The target is a bacterial 4-fold beta flower domain-containing protein.

Target sequence: MEISLFNKSGKPVAYIAADGKTIYLWDGRPVAYVSEDKVYDWNGRQLGWFNNGTIFDIYGLRSGFIRSKSPIATEMEPLKPQKHLKPAKGERQSQVLKPVLCYGYSSKNLEDLLEAGGQR

Starting nanobody, numbered sequentially rather than by an antibody scheme: DVQLVESGGGLVQAGGSLRVSCAASGRTDSRPVMGWFRQAPGKEREFVAAIVWNLGITYYADSVKGRFTISRDSAKNTVYLQMNSLKPEDTAVYYCAAQESVYDTDRMYLRDVDYWGQGTQVTVSS

Modelled complex:
């Protein structure tokens, strides 16, 4: 039902909920959301960009993929735990200048990018 | 409650271009996927194109890939279908469609559509 997100090793580490915007880690924690072409954490910090099924880090390098855009074979999705409650959205920070989006890989795996944006 | 209103249909010569629009009204936060189907006389309604609103992911039927482009304008709550290199086989009533949930698929299915527009006629002459 929901759209799986795979890291650059082809592992399903996150997913986009049925609302078409909320990103959960596979363990059910809500860590980010998509607004237009931007990925934000719940504190309003921009984590990166979302373009045509690919998540890019803030520098325009690829960090994560939907299945059809994965550059390598994707692993089978495990069962999803129950979702945690979404927090209130914080105020968004000023938008950053959009880079040229590139085929190069981010130095961060998708799960690390998404989790580094989440606050404790 | 969502209402969908298509516009922009008409008569065009083969090889020509046409842009159809679908304006959405009502609760726009409950329709994360919008798209187009078409129905030629005597045929079943078939999928043409879809866009996942917040993600910008697009899907196309094989018969229209490379010729048609779906896009959106968030400020106007409007979806567009730019149809280039039109063929007589593209003649149909084009229906705007919206669904309330995103599914992990490569298209919209008739059974999953929650809202339909009234349709707009596109006619491609030889």

Every structure and binding outcome here is computed, and none has been measured.

The first step changes Val102 to Lys and Asp104 to Ala, both in the binder's CDR3, and predicted binding is about the same as for the starting design. Both original side chains rest against the target's Ile3, and neither replacement keeps a steady contact. The pose shifts, bringing the binder's Tyr103 onto Ile3 and its Thr105 into a backbone hydrogen bond with target Ser68. These gains, along with removing a negative charge near target Glu77, may offset the losses. The starting design remains the baseline.

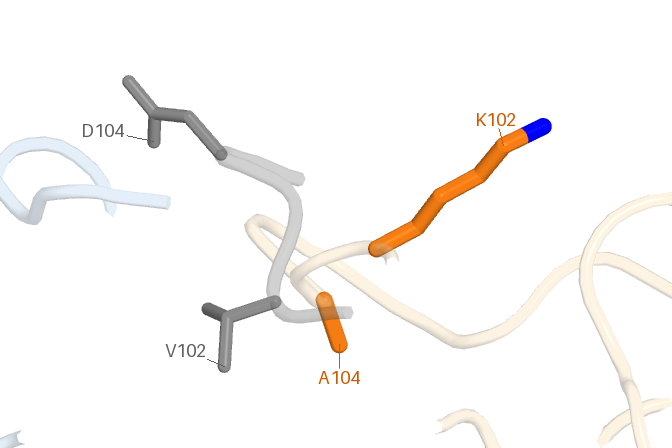
Val102 to Lys and Asp104 to Ala, with old side chains gray and new ones orange; target residues, blue in these close-ups, are too distant to be drawn here. In every panel, a dashed line is a polar contact in that particular model; the text counts only contacts that most of the models share.

Swapping Asp104 to Glu on its own leaves the nanobody a much stronger predicted binder. Asp lies against the target's Ile3, with its charge close to the like charge of Glu77. Glu keeps both features, but also lies along target Arg67, forms a salt bridge with it, and makes a backbone-to-backbone hydrogen bond with Met1. The extra methylene plausibly provides the reach to settle against the arginine. This variant becomes the baseline.

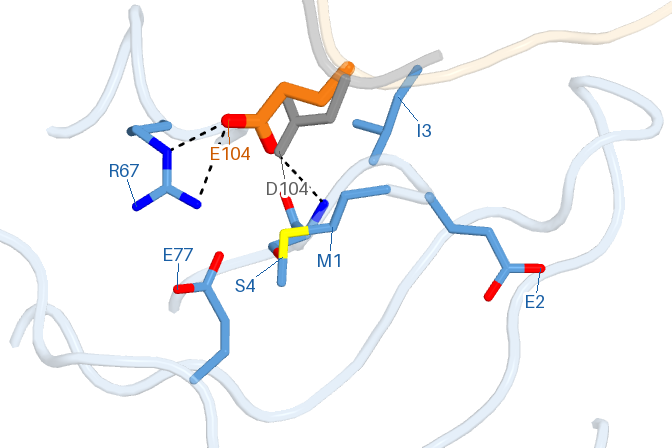
Asp104 to Glu, with the target's Met1, Ile3, Arg67 and Glu77.

Let's talk about Val102 to Ile. It hurts predicted binding badly. In this baseline, Val102 nestles against target Ile3, Ala18 and Gly20, and its backbone hydrogen-bonds to that of Ala18. Ile only grazes Met1. The pose shifts, and although the binder's Thr58 and Tyr59 find new hydrogen bonds, Glu104 loses its backbone bond to Met1 and its packing against Arg67. The spot seems too snug in this pose for even one more carbon, so Val stays.

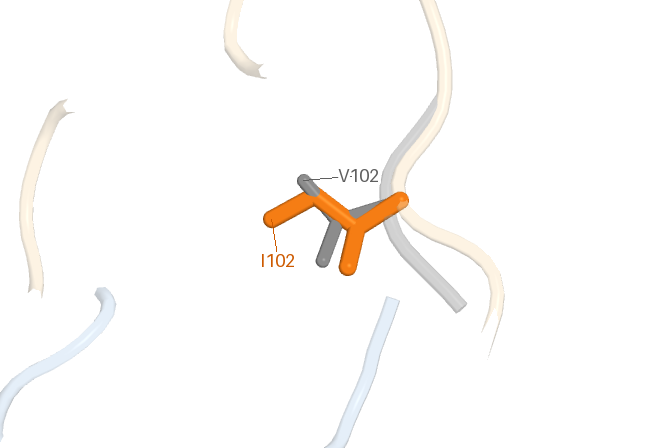
Val102 to Ile, with the old binder laid onto the new pose and no target residue near enough to draw.

As a result of Pro32 to Lys in CDR1, predicted affinity drops. Pro only brushes the target's Ala18 and Asp19, and Lys makes no lasting contact, despite the acidic residue on offer. The binder moves, gaining contacts with target Asn52 but giving up others, including the backbone bond from Val102 to Ala18. Proline's rigidity may help hold the loops in place. The mutation is dropped.

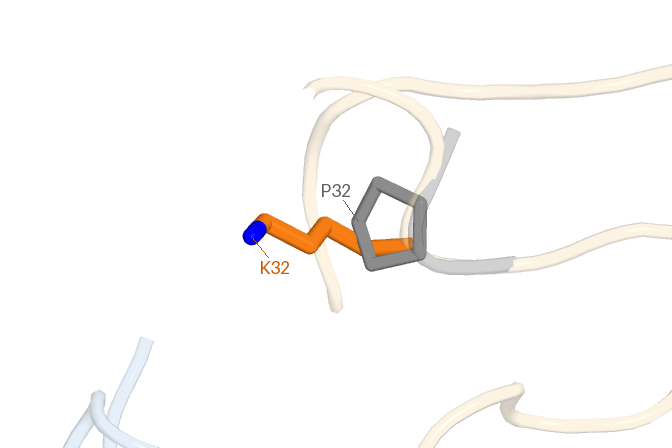
Pro32 to Lys, with the old binder laid onto the new pose and no target residue near enough to draw.

Introduced together into CDR3, Glu104 to Asp and Leu110 to Glu are a large setback for modelled binding. Position 110 has no steady target contact with either residue. At 104, Asp loses the interactions with the target's Met1, Ile3 and Arg67, keeping only the unfavorable closeness to Glu77. That points toward position 104, although this pair cannot rule out a cost from Glu110. The baseline is unchanged.

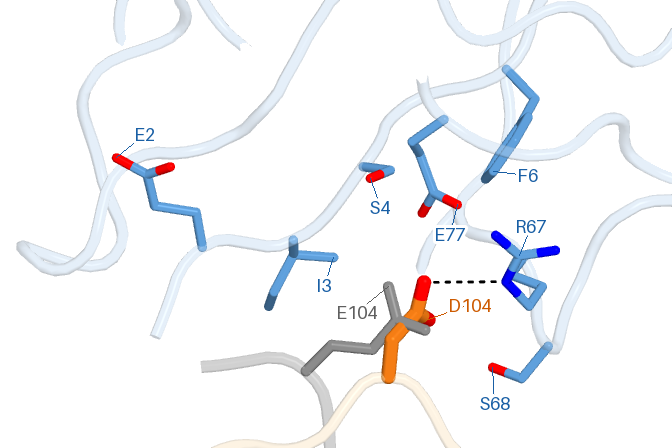
Glu104 to Asp, with the target's Ile3, Arg67 and Glu77.

Leu55 to Pro, in CDR2, is predicted to impair binding severely. Leu sits in a hydrophobic patch formed by target Ile16, Gly20, Val34 and Phe50, whereas the Pro variant cannot be placed on the target with confidence. Proline has less reach and restricts the backbone, so it probably fills the patch poorly and may distort the loop. Leu stays.

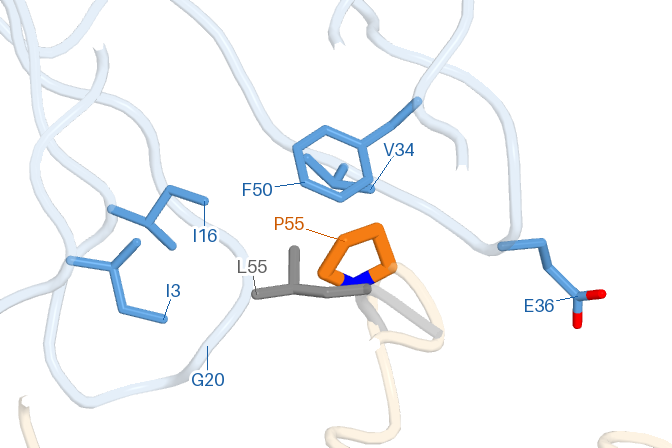
Leu55 to Pro, laid onto the earlier pose, with the target's Ile16, Gly20, Val34 and Phe50.

The Tyr103 to Glu variant is set against the baseline, and its computed binding is far inferior. This CDR3 tyrosine only skims the target's Met1 and Ile3, yet with Glu there is no reliable bound pose. Such light contacts don't explain so large a loss. The ring may support the loop, or another acid beside the binder's Glu104 may be unwelcome. Tyr is kept.

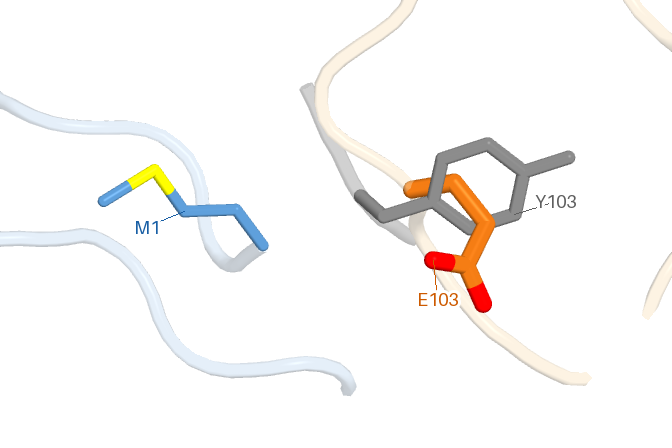
Tyr103 to Glu, laid onto the earlier pose, with the target's Met1.

Changing Val102 to Tyr along with Tyr103 to Arg leaves a weaker predicted binder. Tyr102 lies against target Met1 and Ile3 but lacks valine's hold on Ala18 and Gly20, including the backbone bond, while Arg103 just brushes Met1. The pose shifts, drawing the binder's Leu55 away from Ile16 and Gly20, and new CDR2-side contacts with target Asn52 and Lys69 apparently don't compensate. Crowding at 102 would fit, but the two mutations aren't separated. Neither is kept.

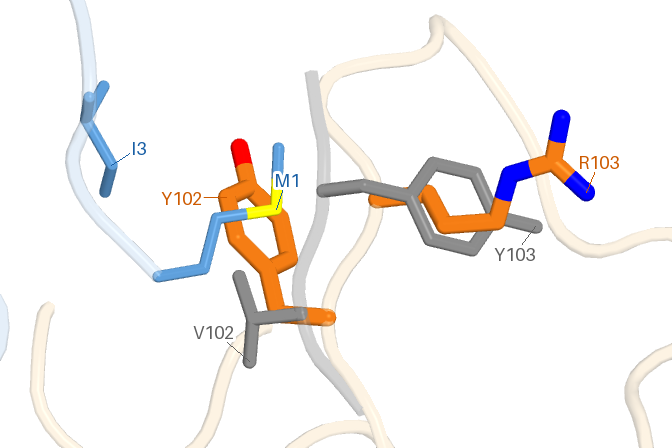
Val102 to Tyr and Tyr103 to Arg, with the old binder laid onto the new pose and the target's Met1 and Ile3 drawn.

Now consider Asn54 to Tyr in CDR2. It helps predicted binding. Asn touches the target's Lys21, and Tyr extends that contact to Gly20. A flat ring suits this kind of surface, since glycine leaves its backbone exposed and lysine offers a long aliphatic stem. The broader coverage likely accounts for the gain, and Tyr54 joins Glu104 in the baseline.

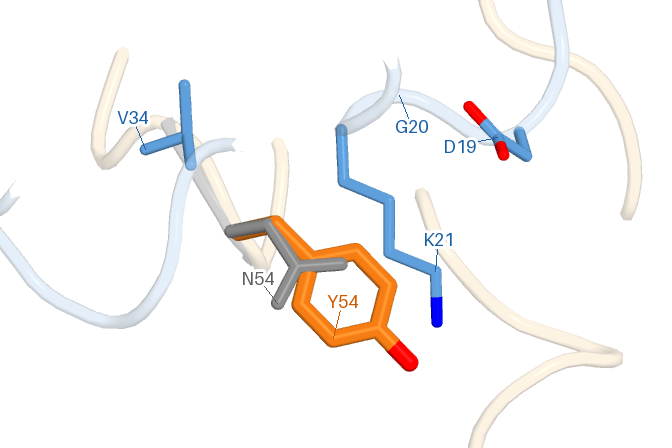
Asn54 to Tyr, with the target's Asp19, Gly20, Lys21 and Val34.

With Leu55 to Tyr and Ile57 to Glu, predicted affinity falls sharply. The binder's Leu55 occupies the patch around target Ile16, Val34 and Phe50, and its Ile57 lies against Phe50 and Ile66. The double mutant has no trustworthy pose. Tyr could be too bulky, and Glu would put a charge against a greasy surface, but either or both could be responsible. The baseline holds.

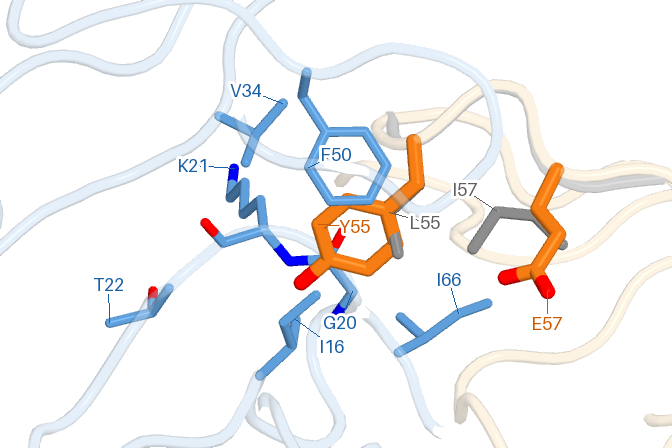
Leu55 to Tyr and Ile57 to Glu, laid onto the earlier pose, with the target's Ile16, Val34, Phe50 and Ile66.

In this binder, Tyr54 to His is a roughly neutral change for predicted binding. His covers the target's Gly20 and Lys21 just as Tyr does. This suggests that the position benefits from a flat ring and has no particular need for the tyrosine hydroxyl. With no clear gain, the baseline keeps Tyr.

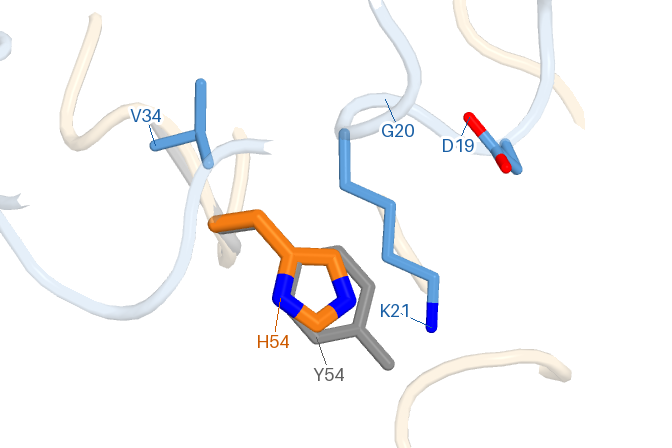
Tyr54 to His, with the target's Asp19, Gly20, Lys21 and Val34.

Pro32 to Ser combined with Ile57 to Val is expected to impair binding greatly. Ser keeps proline's faint contact with target Ala18 and Asp19. Val, however, only grazes Phe50 and Gly53, where Ile sits firmly against Phe50 and Ile66. The binder's Glu104 also stops lying along Arg67. The shorter side chain at 57 is a plausible cause, but so is a looser CDR1, given the earlier result at 32. Both mutations are discarded.

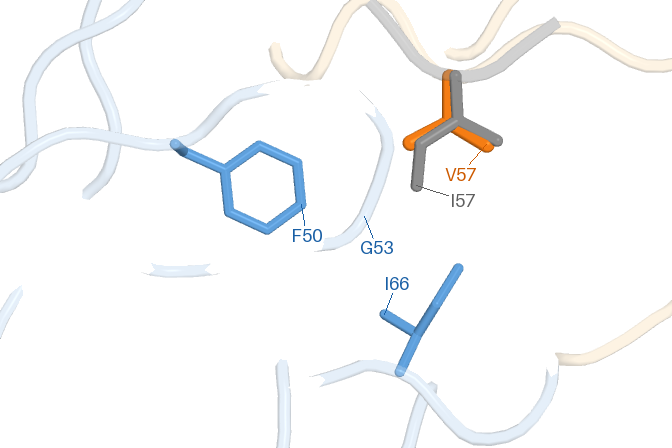
Ile57 to Val, with the target's Phe50, Gly53 and Ile66.

Tyr103 to Glu is next compared with the baseline that now carries Tyr54, and its predicted binding is inferior. This time a pose is obtained, with Glu skimming target Met1 and Ile3 much as Tyr does. The contacts again don't explain the loss, but its direction is the same in both backgrounds. Tyr103 stays.

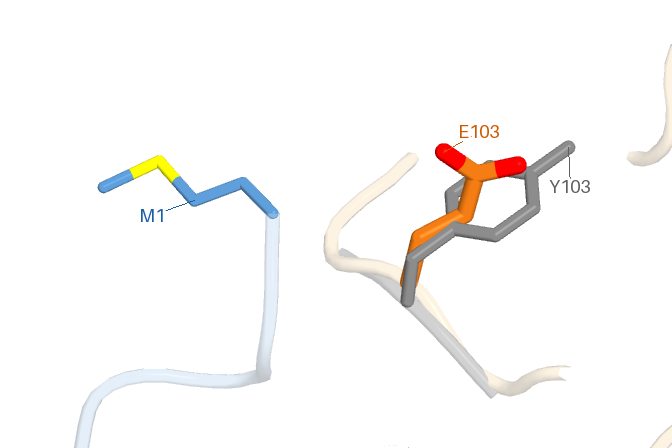
Tyr103 to Glu, with the target's Met1.

Swapping Glu104 to Asp, now without a partner mutation, leaves a much weaker predicted binder. Asp retains the backbone bond to the target's Met1, the contact with Ile3 and even the salt bridge with Arg67, and it is still near Glu77. What disappears is the packing against Arg67. Charge alone therefore seems insufficient, and the length of Glu probably gives a closer fit. Glu is retained.

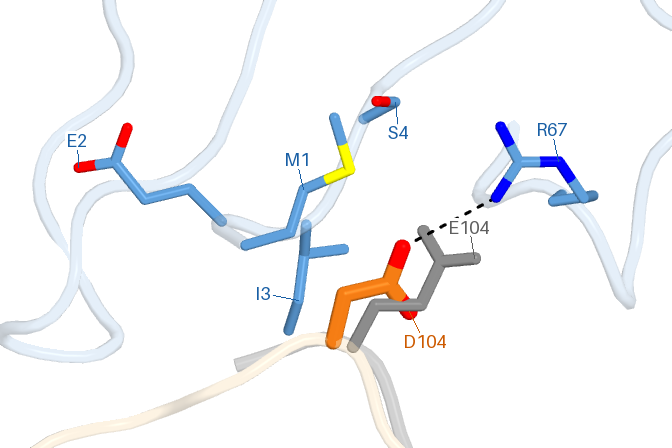
Glu104 to Asp, with the target's Met1, Ile3 and Arg67.

Let's look at Leu55 to Pro in the Tyr54 background. It does heavy damage to predicted binding. Leucine's fit against target Ile16, Gly20, Val34 and Phe50 again gives way to a model with no dependable pose. The ring next door apparently cannot make up for a proline here, and the baseline stands.

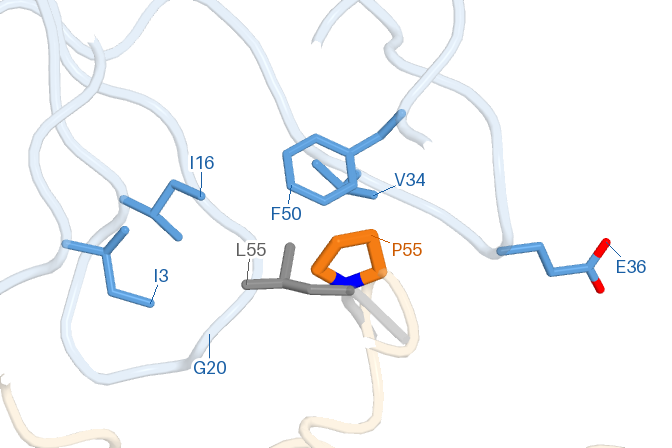
Leu55 to Pro, laid onto the earlier pose, with the target's Ile16, Gly20, Val34 and Phe50.

As a result of Glu100 to Ser and Ser101 to Arg in CDR3, predicted affinity rises. Both positions only brush the target's Ala18, before and after, so the contacts offer no explanation. The pair removes a negative charge and adds a positive one, which might suit a target loop carrying Asp19, though no new salt bridge appears. Neither mutation can be credited alone, and both enter the baseline.

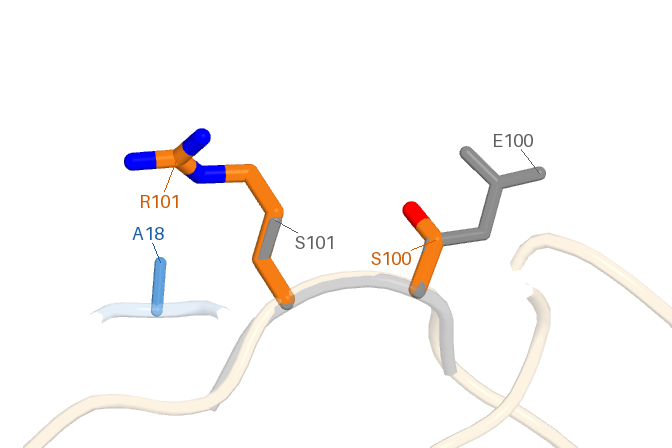
Glu100 to Ser and Ser101 to Arg, with the target's Ala18.

Introduced together, Ser30 to Gly in CDR1 and Gly56 to Asp in CDR2 are a setback for computed binding. Neither position holds a steady target contact before or after. Elsewhere, the binder's Arg101 settles against Ala18 and its Glu104 hydrogen-bonds to the backbone of Ser4, but its Asp29 loses a salt bridge with target Lys21. Adding or removing glycine changes the shapes a loop can adopt, so the effect may be indirect. The pair is not kept.

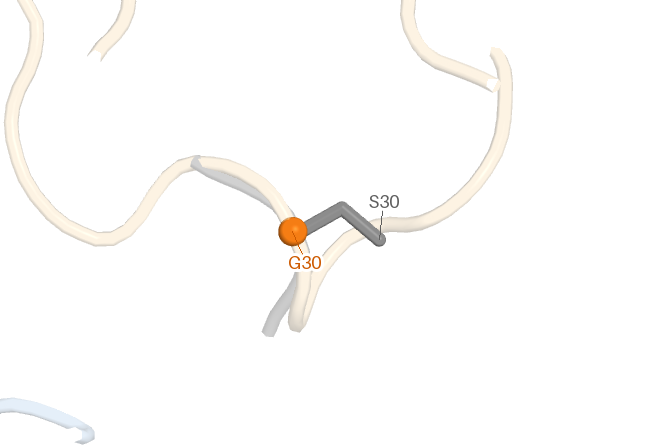
Ser30 to Gly, with no target residue near enough to draw.

Val102 to Ile together with Tyr103 to Leu is predicted to impair binding severely. Valine's fit against target Ile3, Ala18 and Gly20 and tyrosine's light touch on Met1 and Ile3 give way to a binder that cannot be confidently positioned. Ile102 was already very costly alone in an earlier baseline, so it may be enough to explain this, and the effect of Leu103 is unknown. The baseline stays.

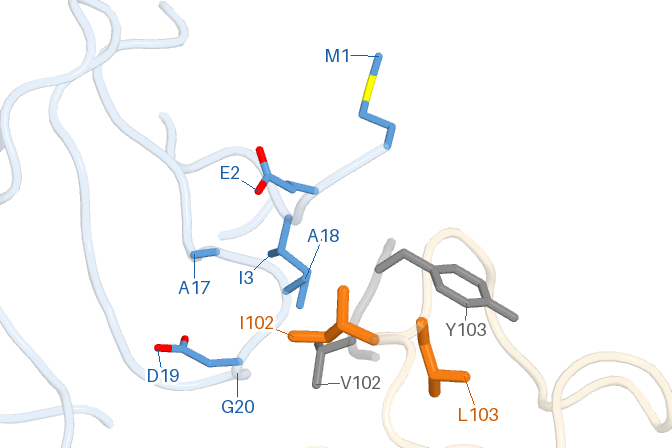
Val102 to Ile and Tyr103 to Leu, laid onto the earlier pose, with the target's Met1, Ile3, Ala18 and Gly20.

The best design carries Asn54 to Tyr, Glu100 to Ser, Ser101 to Arg and Asp104 to Glu. It is predicted to bind far better than the starting nanobody, with a confidently modelled interface.

Final sequence: DVQLVESGGGLVQAGGSLRVSCAASGRTDSRPVMGWFRQAPGKEREFVAAIVWYLGITYYADSVKGRFTISRDSAKNTVYLQMNSLKPEDTAVYYCAAQSRVYETDRMYLRDVDYWGQGTQVTVSS

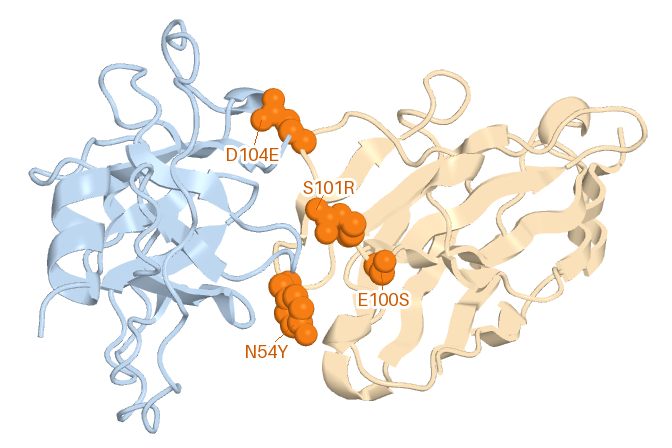
The whole final complex, with the target pale blue, the binder pale orange and the side chains that differ from the start as orange spheres.

For this target, the predictions favor a close fit from CDR3 and CDR2. In CDR3, they favor Glu at 104, long enough both to pair with the target's Arg67 and to lie against it while the backbone bonds to Met1. They also favor a compact Val at 102, tucked against target Ile3, Ala18 and Gly20 with a backbone bond to Ala18. In CDR2, they favor Leu55 in the target's Ile16, Val34 and Phe50 patch, Ile57 against Phe50, and a ring at 54, either Tyr or His, over Gly20 and Lys21. Around the edges, the binder's Ser100 and Arg101 are favored as a pair, and its Asp29 salt bridge to target Lys21 looks worth preserving.

The binder substitutions that the predictions argue against are Asp at 104, Ile at 102, Pro at 55, Glu at 103 and Lys at 32. A bulky ring at 102 or 55, a shorter or charged residue at 57, and glycine swaps at 30 and 56 also look risky, though these were only tried in pairs. Light contact is no guarantee that a position is free to change, and the models favor leaving the binder's Pro32 and Tyr103 in place.